Nanobody design against an archaeal ribonuclease P protein

The target was ribonuclease P protein component 4 from a Candidatus Bathyarchaeota archaeon, possibly a single domain of it. Ribonuclease P is the enzyme that trims the 5′ leader from precursor tRNA.

Target sequence: MRDKEIKELAMERFRNLLDMASPVFSRDPERARRYVEIALNIAEKVNLRPPSIEKLWICKRCLTPIIPGKTGRVRIRPEHGSKLVITCLECGGIKRIPLSKRKINK

The starting binder was a 119-residue nanobody (VHH): QVQLVESGGGLVQAGGSLRLSCAASGSIFNIFEMGWYRQAPGKQRELVAAIYYRNRIEYADSVKGRFTISRDNAKNTVYLQMNSLKPGDTAVYYCNLLALDDGGADEYWGQGTQVTVSS

A model of the two together, with the target as the first chain:
């Protein structure tokens, strides 16, 4: 099996595990975190680098799946440059992503 | 190279309804978020509602049950249906869009549309 095909299969499983984790969290938080842990382990084992946008929904500190308005808070903060701030409400972990303002150019 | 154009604002009596629209023009493909913030005079801009990547939706507590956000992906347009409007909803409403990929993160804002709710 080609390396590209292995990574494509792994990425599909990674996404599926994250999709499974979110709805389970309210009933069974430890199972939800286990799904996230398995997804990260799969990616590591095959040297897969998931796109950054997929990883925003994972708290790296406690492995909670981030669900805006429930397990996490997503806000744009304008202080000292605009930042996207994602806060895990389960452990208090914070991810900050600098934002570049883009306007219509001439 | 993205322009956001809001429409649908105006003057409405308390208890009334308005529907805001925001169309994104230009080439944009890595949309992380489209949503609405609002700002009243003398106050900080606050989140009203947002649709995130993989259809996760967040509302401010003050609008839950009264406002509904939706998106038409074919038109890159987001809507805010505002029902049971209160004078406290009076503000300039801004559409925003966040694009995010491995190369960086960009934010886009509309010019804003005034919503005024009279008692």
């Amino acid at each position: 099996m080609r390396d590209k095909e292995i990574k494509e299969l792994a990425m599909e499983r990674f996404r599926n595990l994250l999709d499974m984790a979110s709805p389970v969290f309210s009933r069974d938080p430890e199972r939800a975190r286990r799904y996230v842990e398995i997804a990260l382990n799969i990616a590591e084992k095959v040297n897969l680098r998931p796109p950054s946008i997929e990883k925003l929904w994972i708290c790296k500190r406690c492995l909670t799946p981030i669900i805006p308005g429930k397990t996490g808070r997503v806000r744009i903060r304008p202080e000292h440059g605009s930042k996207l701030v994602i806060t895990c409400l389960e452990c208090g972990g914070i991810k900050r992503i600098p934002l570049s303002k883009r306007k219509i150019n001439k | 190279q993205v322009q956001l154009v809001e429409s649908g604002g105006g003057l409405v009596q308390a208890g009334g309804s308005l529907r805001l629209s925001c169309a994104a023009s230009g080439s944009i493909f890595n949309i992380f978020e489209m949503g609405w913030y609002r700002q009243a005079p003398g106050k900080q801009r606050e989140l009203v509602a947002a649709i995130y990547y993989r259809n996760r939706i967040e509302y401010a507590d003050s609008v839950k049950g009264r406002f509904t956000i939706s998106r038409d992906n074919a038109k890159n347009t987001v809507y805010l249906q505002m029902n049971s409007l209160k004078p406290g909803d009076t503000a300039v409403y801004y559409c925003n869009l966040l694009a995010l990929d491995d190369g960086g993160a960009d934010e886009y804002w509309g010019q804003g549309t005034q919503v005024t709710v009279s008692s």

Residues are numbered sequentially along each chain, without an antibody numbering scheme. The site on the target spanned helical residues around R15–S22 and S52–W57, strand residues including V74–I76 and L84, and loops around P68 and L99–R102. It combined hydrophobic side chains with charged groups and accessible backbone.

All structures, and all judgments of whether binding rose, fell or held, were computed rather than measured. Each step made one or more swaps in the current lead, the best binder up to that point, and was compared with it.

Step 1. R54Y replaced a CDR2 arginine that formed a salt bridge with target D19 while lying near the like charge of target R15. The swap was predicted to hurt binding and was dropped. The tyrosine lay against R15 and hydrogen-bonded to it, but the salt bridge was gone. Binder Y37 and D102 also lost their hydrogen bonds to the backbone of target I76 and S52, respectively, and binder L47 left target R75. Relieving the repulsion apparently did not make up for these losses.

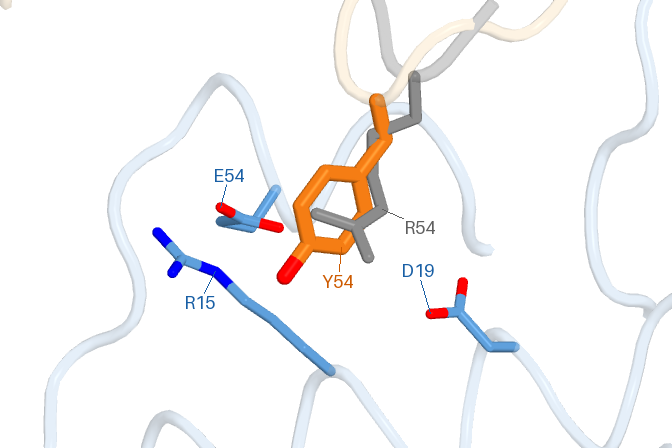
R54Y near target R15, D19 and E54, with the old side chain gray, the new one orange and target residues blue, as in all close-ups. Each close-up shows one of several predicted models, with close polar atoms joined by dashes; the text follows the consensus of the predictions, so the two can differ.

Step 2. F32Y, Y53L and Y108H were made together. In CDR1, F32 sat against target I53, L56, W57 and L84. In CDR2, Y53 touched target I53 and E54, hydrogen-bonded to E54, and bonded through its backbone to W57. In CDR3, Y108 rested on target R102. The variant was predicted to fall far short of the current lead, and it could not be placed reliably on the target. Adding a hydroxyl to F32 in such hydrophobic surroundings may have been costly, but no swap was tested alone.

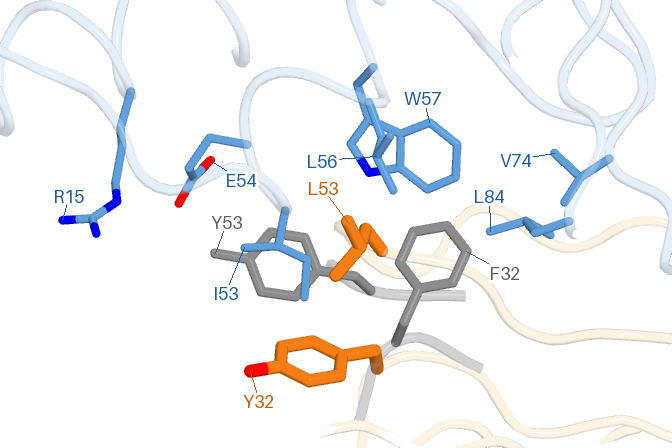
F32Y and Y53L overlaid on the lead's pose, with target R15, I53, E54, L56, W57, V74 and L84.

Step 3. A105Y enlarged a CDR3 residue whose backbone hydrogen-bonded to the backbone of target S100. It was expected to lower affinity sharply, and no dependable binding mode emerged. Where two backbones pair this closely, there may be little room for a bulky ring.

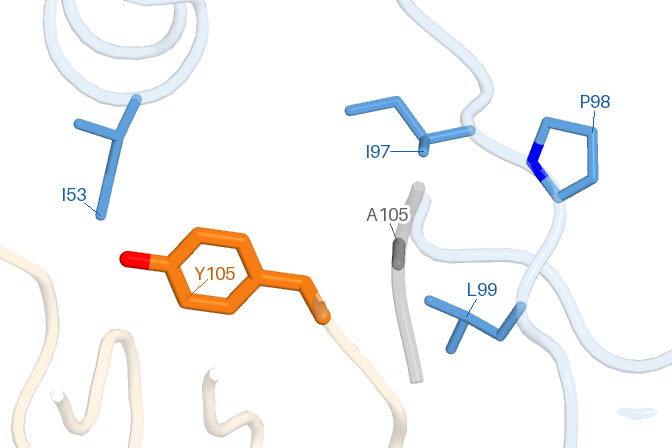
A105Y overlaid on the lead's pose, with target I53, I97, P98 and L99.

Step 4. I57M changed a CDR2 residue that only grazed target P68. The modelled binder then bound less readily, so the swap was discarded. Methionine made the same marginal contact. Elsewhere, binder W109 gained a backbone pairing with target N105 and binder Q111 met target K106. Binder Y37 lost its hydrogen bond to target I76, and binder L47 and E107 lost contact with target R75 and K101, respectively. The local contacts did not explain this rearrangement.

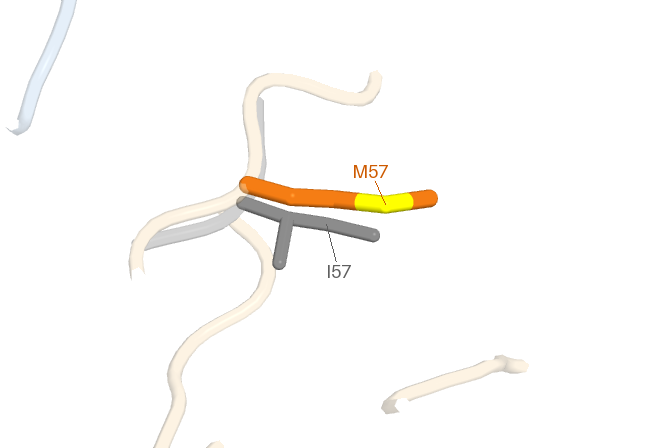
Close-up of I57M, with no target residue near enough to be drawn.

Step 5. Y52I, R56G and L100V came as a set. In CDR2, Y52 lay against target W57, P68 and V74 and hydrogen-bonded to the V74 backbone, while R56 bonded to target S22 and leaned on W57 and P68. In CDR3, L100 touched target S52, I53 and L56. The set yielded a far looser predicted binder with no credible placement. Every swap shortened a contacting side chain, which probably left the interface underfilled, though this step could not apportion the loss.

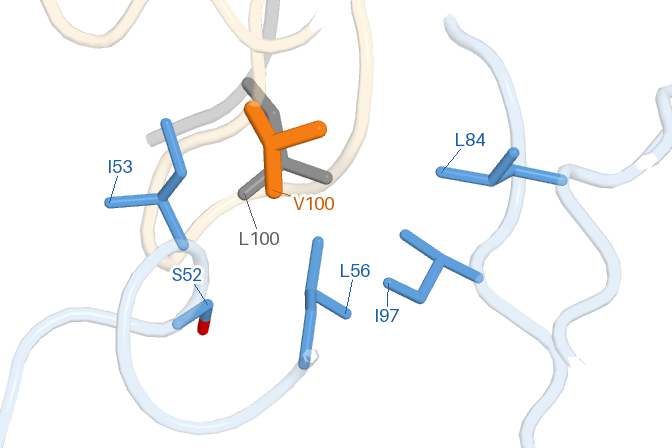
L100V with target S52, I53, L56, L84 and I97.

Step 6. Y53N altered the CDR2 tyrosine that contacted target I53, E54 and W57. Against the current lead, it was predicted to lose heavily on binding, and its position on the target was uncertain. Asparagine apparently could not stand in for tyrosine in this background, but there were no reliable contacts to show why.

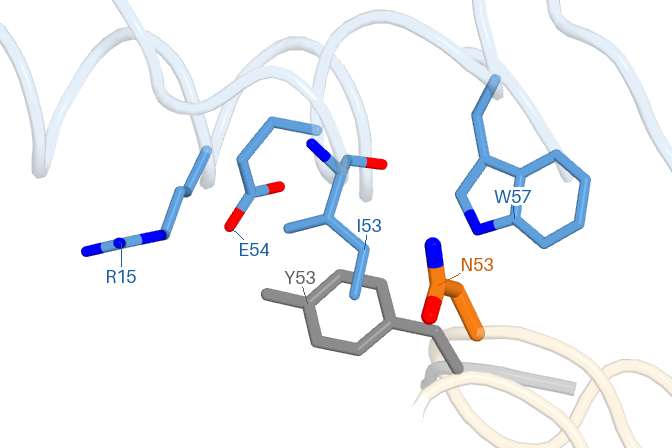
Y53N overlaid on the lead's pose, with target R15, I53, E54 and W57.

Step 7. Y52M substituted a flexible hydrophobic chain for the CDR2 ring that met target W57, P68 and V74. This hurt computed binding badly and left no trustworthy complex. Methionine has neither a flat aromatic face nor a hydroxyl to offer the V74 backbone, so hydrophobicity alone seemed insufficient here.

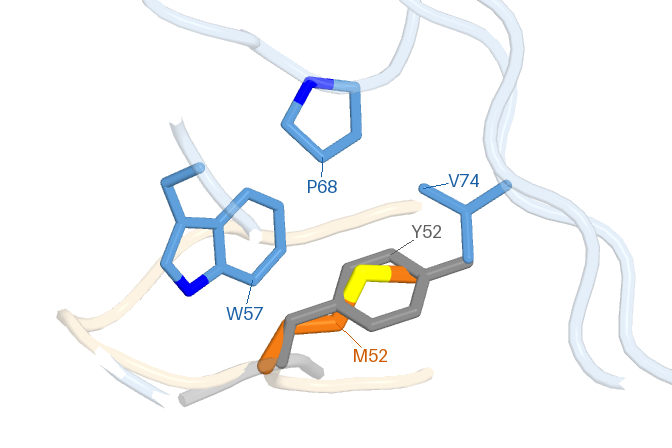
Y52M with target W57, P68 and V74.

Step 8. R54Y was combined with I57W and L100R. Binder R54 had paired with target D19, I57 had skimmed target P68, and L100 had touched target S52, I53 and L56. The variant greatly underperformed the current lead in the predictions and lacked a well-defined orientation. R54Y alone had done less damage, suggesting a further cost from the bulky tryptophan, from a charge beside the hydrophobic helix residues, or from both.

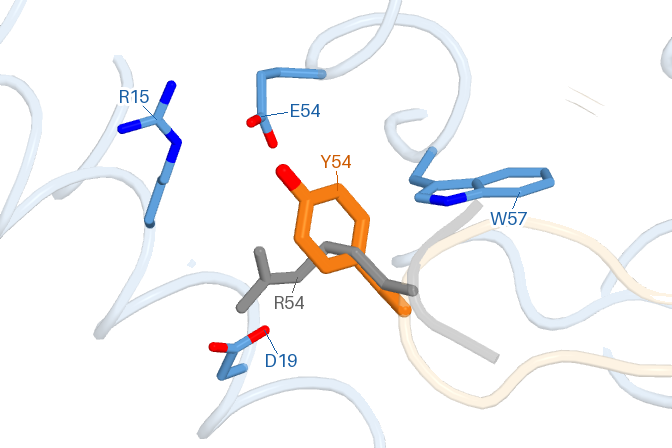
R54Y overlaid on the lead's pose, with target R15, D19, E54 and W57.

Step 9. R54G, L98R and Y108W were tried together. Binder R54 supplied the salt bridge to target D19, L98 in CDR3 nestled against target I76, L84 and L99, and Y108 touched target R102. Affinity was expected to drop steeply, and the binder could not be positioned with confidence. Losing a salt bridge and putting arginine into a hydrophobic cluster were both plausible causes, but their effects were not separated.

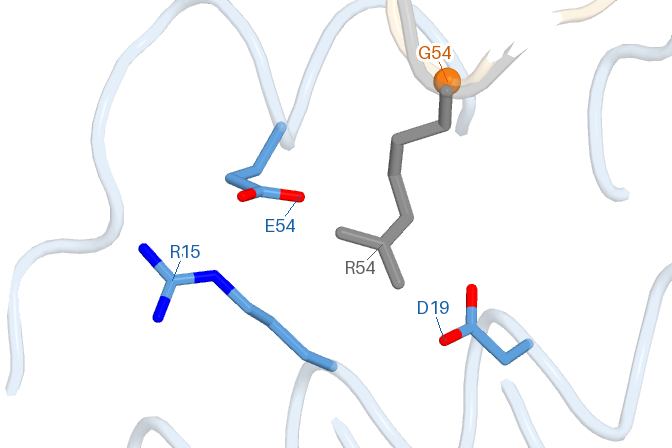
R54G overlaid on the lead's pose, with target R15, D19 and E54.

Step 10. Y52I was made alone, at the tyrosine that lay on target W57, P68 and V74 and bonded to the V74 backbone. The binder was predicted to bind much less readily, with no convincing arrangement on the target. This swap was therefore enough to account for the outcome of step 5. Together with Y52M, it suggested that the site depended on the ring, the hydroxyl or both.

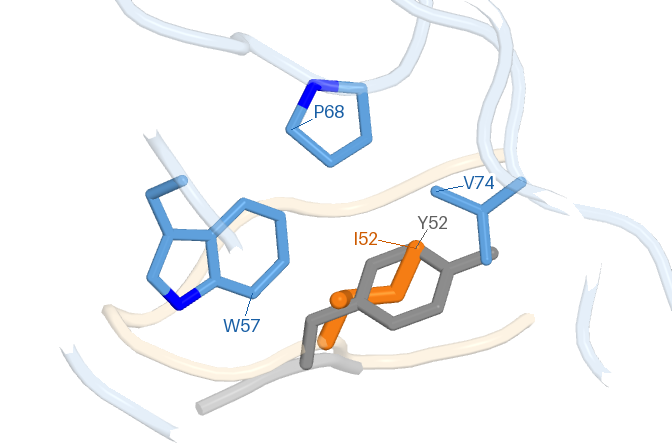
Y52I with target W57, P68 and V74.

Step 11. L100I moved the side-chain branch of the CDR3 leucine that touched target S52, I53 and L56. It yielded a tighter predicted binder, which became the current lead. Of those target residues, isoleucine contacted only L56, so added contact did not explain the gain. Branching nearer the backbone may have favored a suitable loop shape.

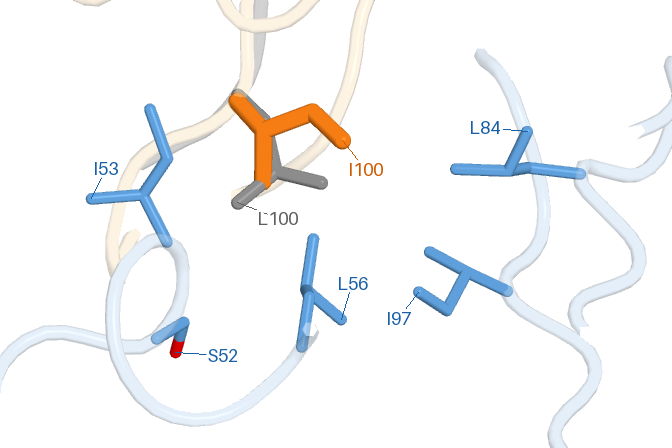
L100I with target S52, I53, L56, L84 and I97.

Step 12. G104R put a long, charged side chain on a CDR3 position with no steady target contact. Against the current lead, now carrying I100, it likely lost on predicted binding and was set aside. The arginine merely brushed target I97 and P98. Binder G103 gained a backbone hydrogen bond to target S52, but binder D102 lost its bonds to that serine, and binder L98 parted from target L99. Glycine's flexibility may have helped the loop seat its neighbors.

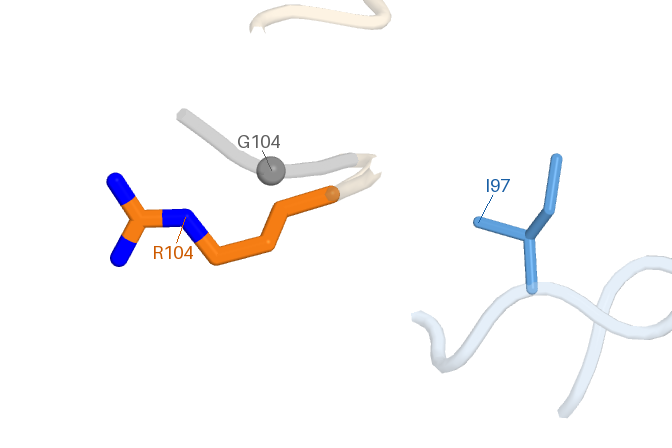
G104R with target I97.

Step 13. E58D and E107D shortened two glutamates, and I100L restored the leucine beside target L56. In CDR2, E58 touched target P68 and G69 and formed a salt bridge with R75. In CDR3, E107 hydrogen-bonded to target S82, lay along L99 and K101, and paired backbones with S100. The combination severely hurt predicted binding and gave no reliable complex. The starting binder had been well placed with L100, so the likelier cause was that one or both aspartates kept the charge but lacked the reach.

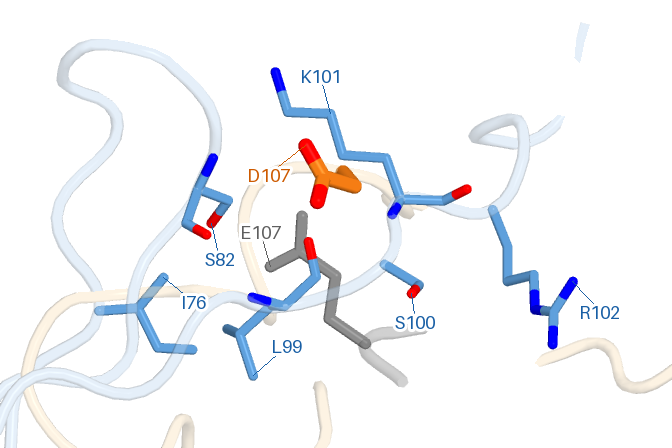
E107D overlaid on the lead's pose, with target I76, S82, L99, S100, K101 and R102.

Step 14. E58R reversed the charge of the CDR2 residue that paired with target R75 and touched P68 and G69. The modelled binder performed far below the current lead and had no settled position. The swap probably turned attraction to R75 into repulsion.

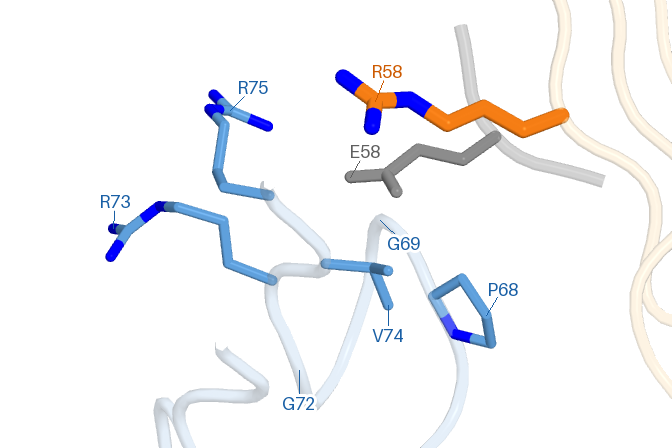
E58R with target P68, G69, G72, R73, V74 and R75.

Step 15. F29R, Y53S and D106Y changed a residue in each CDR. Binder F29 had no steady target contact, Y53 engaged target I53, E54 and W57, and D106 formed a salt bridge with target R102. The set was expected to raise affinity, and all three swaps entered the current lead. Binder R29 still made no steady contact, S53 hydrogen-bonded to target W57, and Y106 lay against target S100 and R102. Aromatic packing may have compensated for the lost salt bridge, but no single swap could be credited. Position 53 evidently did not need a ring in this background, despite the result with asparagine.

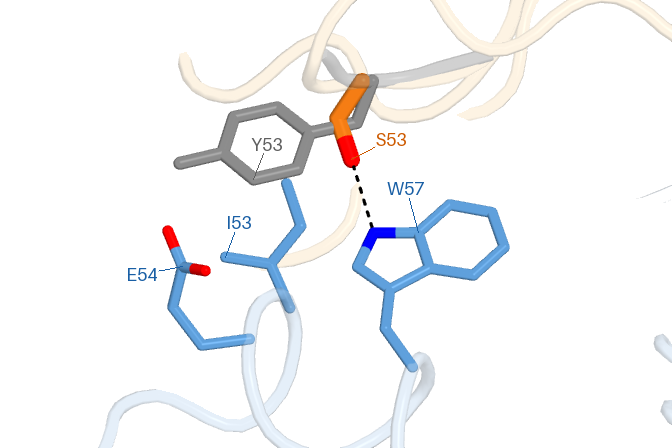
Y53S with target I53, E54 and W57.

Step 16. L98I reshaped the CDR3 leucine that met target I76, L84 and L99. The binder was predicted to bind about as before, and the lead kept its leucine. Isoleucine held I76 and L99 but lost L84. Binder R54 also drew away from the like-charged target R15, and binder D102 lost its hydrogen bond to the target S52 backbone. The cluster seemed to tolerate another hydrophobic side chain of the same size.

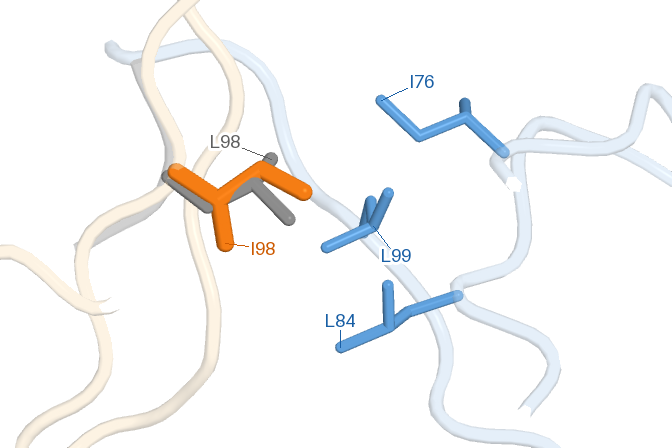
L98I with target I76, L84 and L99.

Step 17. Y52V, R54E and Y106D were applied together. Binder Y52 still engaged target W57, P68 and V74, and Y106 rested on target S100 and R102. In this lead, binder R54 touched target R15 and formed salt bridges with target D19 and E54. The result was a much looser predicted binder that could not be reliably placed. Removing Y52 had been costly before, and the new glutamate would probably have been repelled by the target's acidic pair, though neither effect was isolated here.

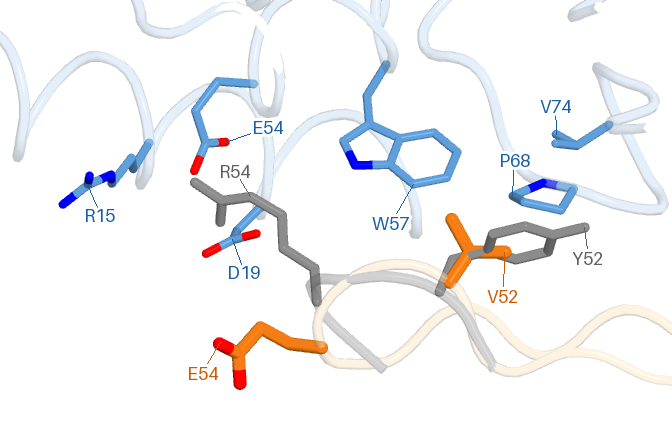
R54E and Y52V overlaid on the lead's pose, with target R15, D19, E54, W57, P68 and V74.

The best design overall was the lead from step 15, carrying F29R, Y53S, L100I and D106Y. It was predicted to bind far better than the starting nanobody, with a confidently modelled interface.

Final sequence: QVQLVESGGGLVQAGGSLRLSCAASGSIRNIFEMGWYRQAPGKQRELVAAIYSRNRIEYADSVKGRFTISRDNAKNTVYLQMNSLKPGDTAVYYCNLLAIDDGGAYEYWGQGTQVTVSS

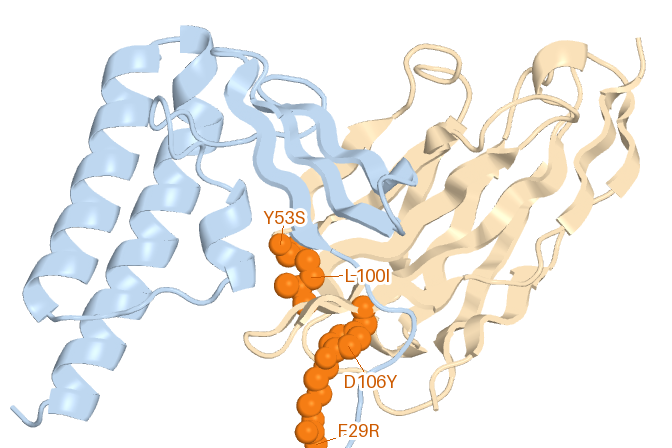
The whole final complex, with the target pale blue, the binder pale orange and the side chains that differ from the start as orange spheres.

In CDR2, the predictions favored tyrosine at binder position 52, covering target W57, P68 and V74 and bonding to the V74 backbone. Around it they favored arginine at 54 for target D19 and E54, and glutamate at 58 for target R75. Binder R56, reaching target S22, and F32, on the hydrophobic patch of target I53, L56, W57 and L84, persisted but were never tested alone. Framework Y37 and W109 against target I76, and L47 against R75, were never varied.

In CDR3, the predictions favored leucine or isoleucine at 98 for the hydrophobic cluster around target I76 and L99, and isoleucine over leucine at 100. They also favored keeping G104 and A105 small, in a loop where binder D102 bonded to target S52 and binder A105 and E107 paired with the target S100 backbone. Tyrosine at 106 and serine at 53 were supported only in combination with F29R.

The swaps to avoid, on these predictions, were aliphatic replacements for binder Y52, a positive charge at 58, bulk at 104 or 105, and Y53N, R54Y or I57M. Shortening the interface glutamates, reversing the charge at 54 and putting arginine at 98 or 100 also looked unfavorable, although that evidence came only from combined swaps.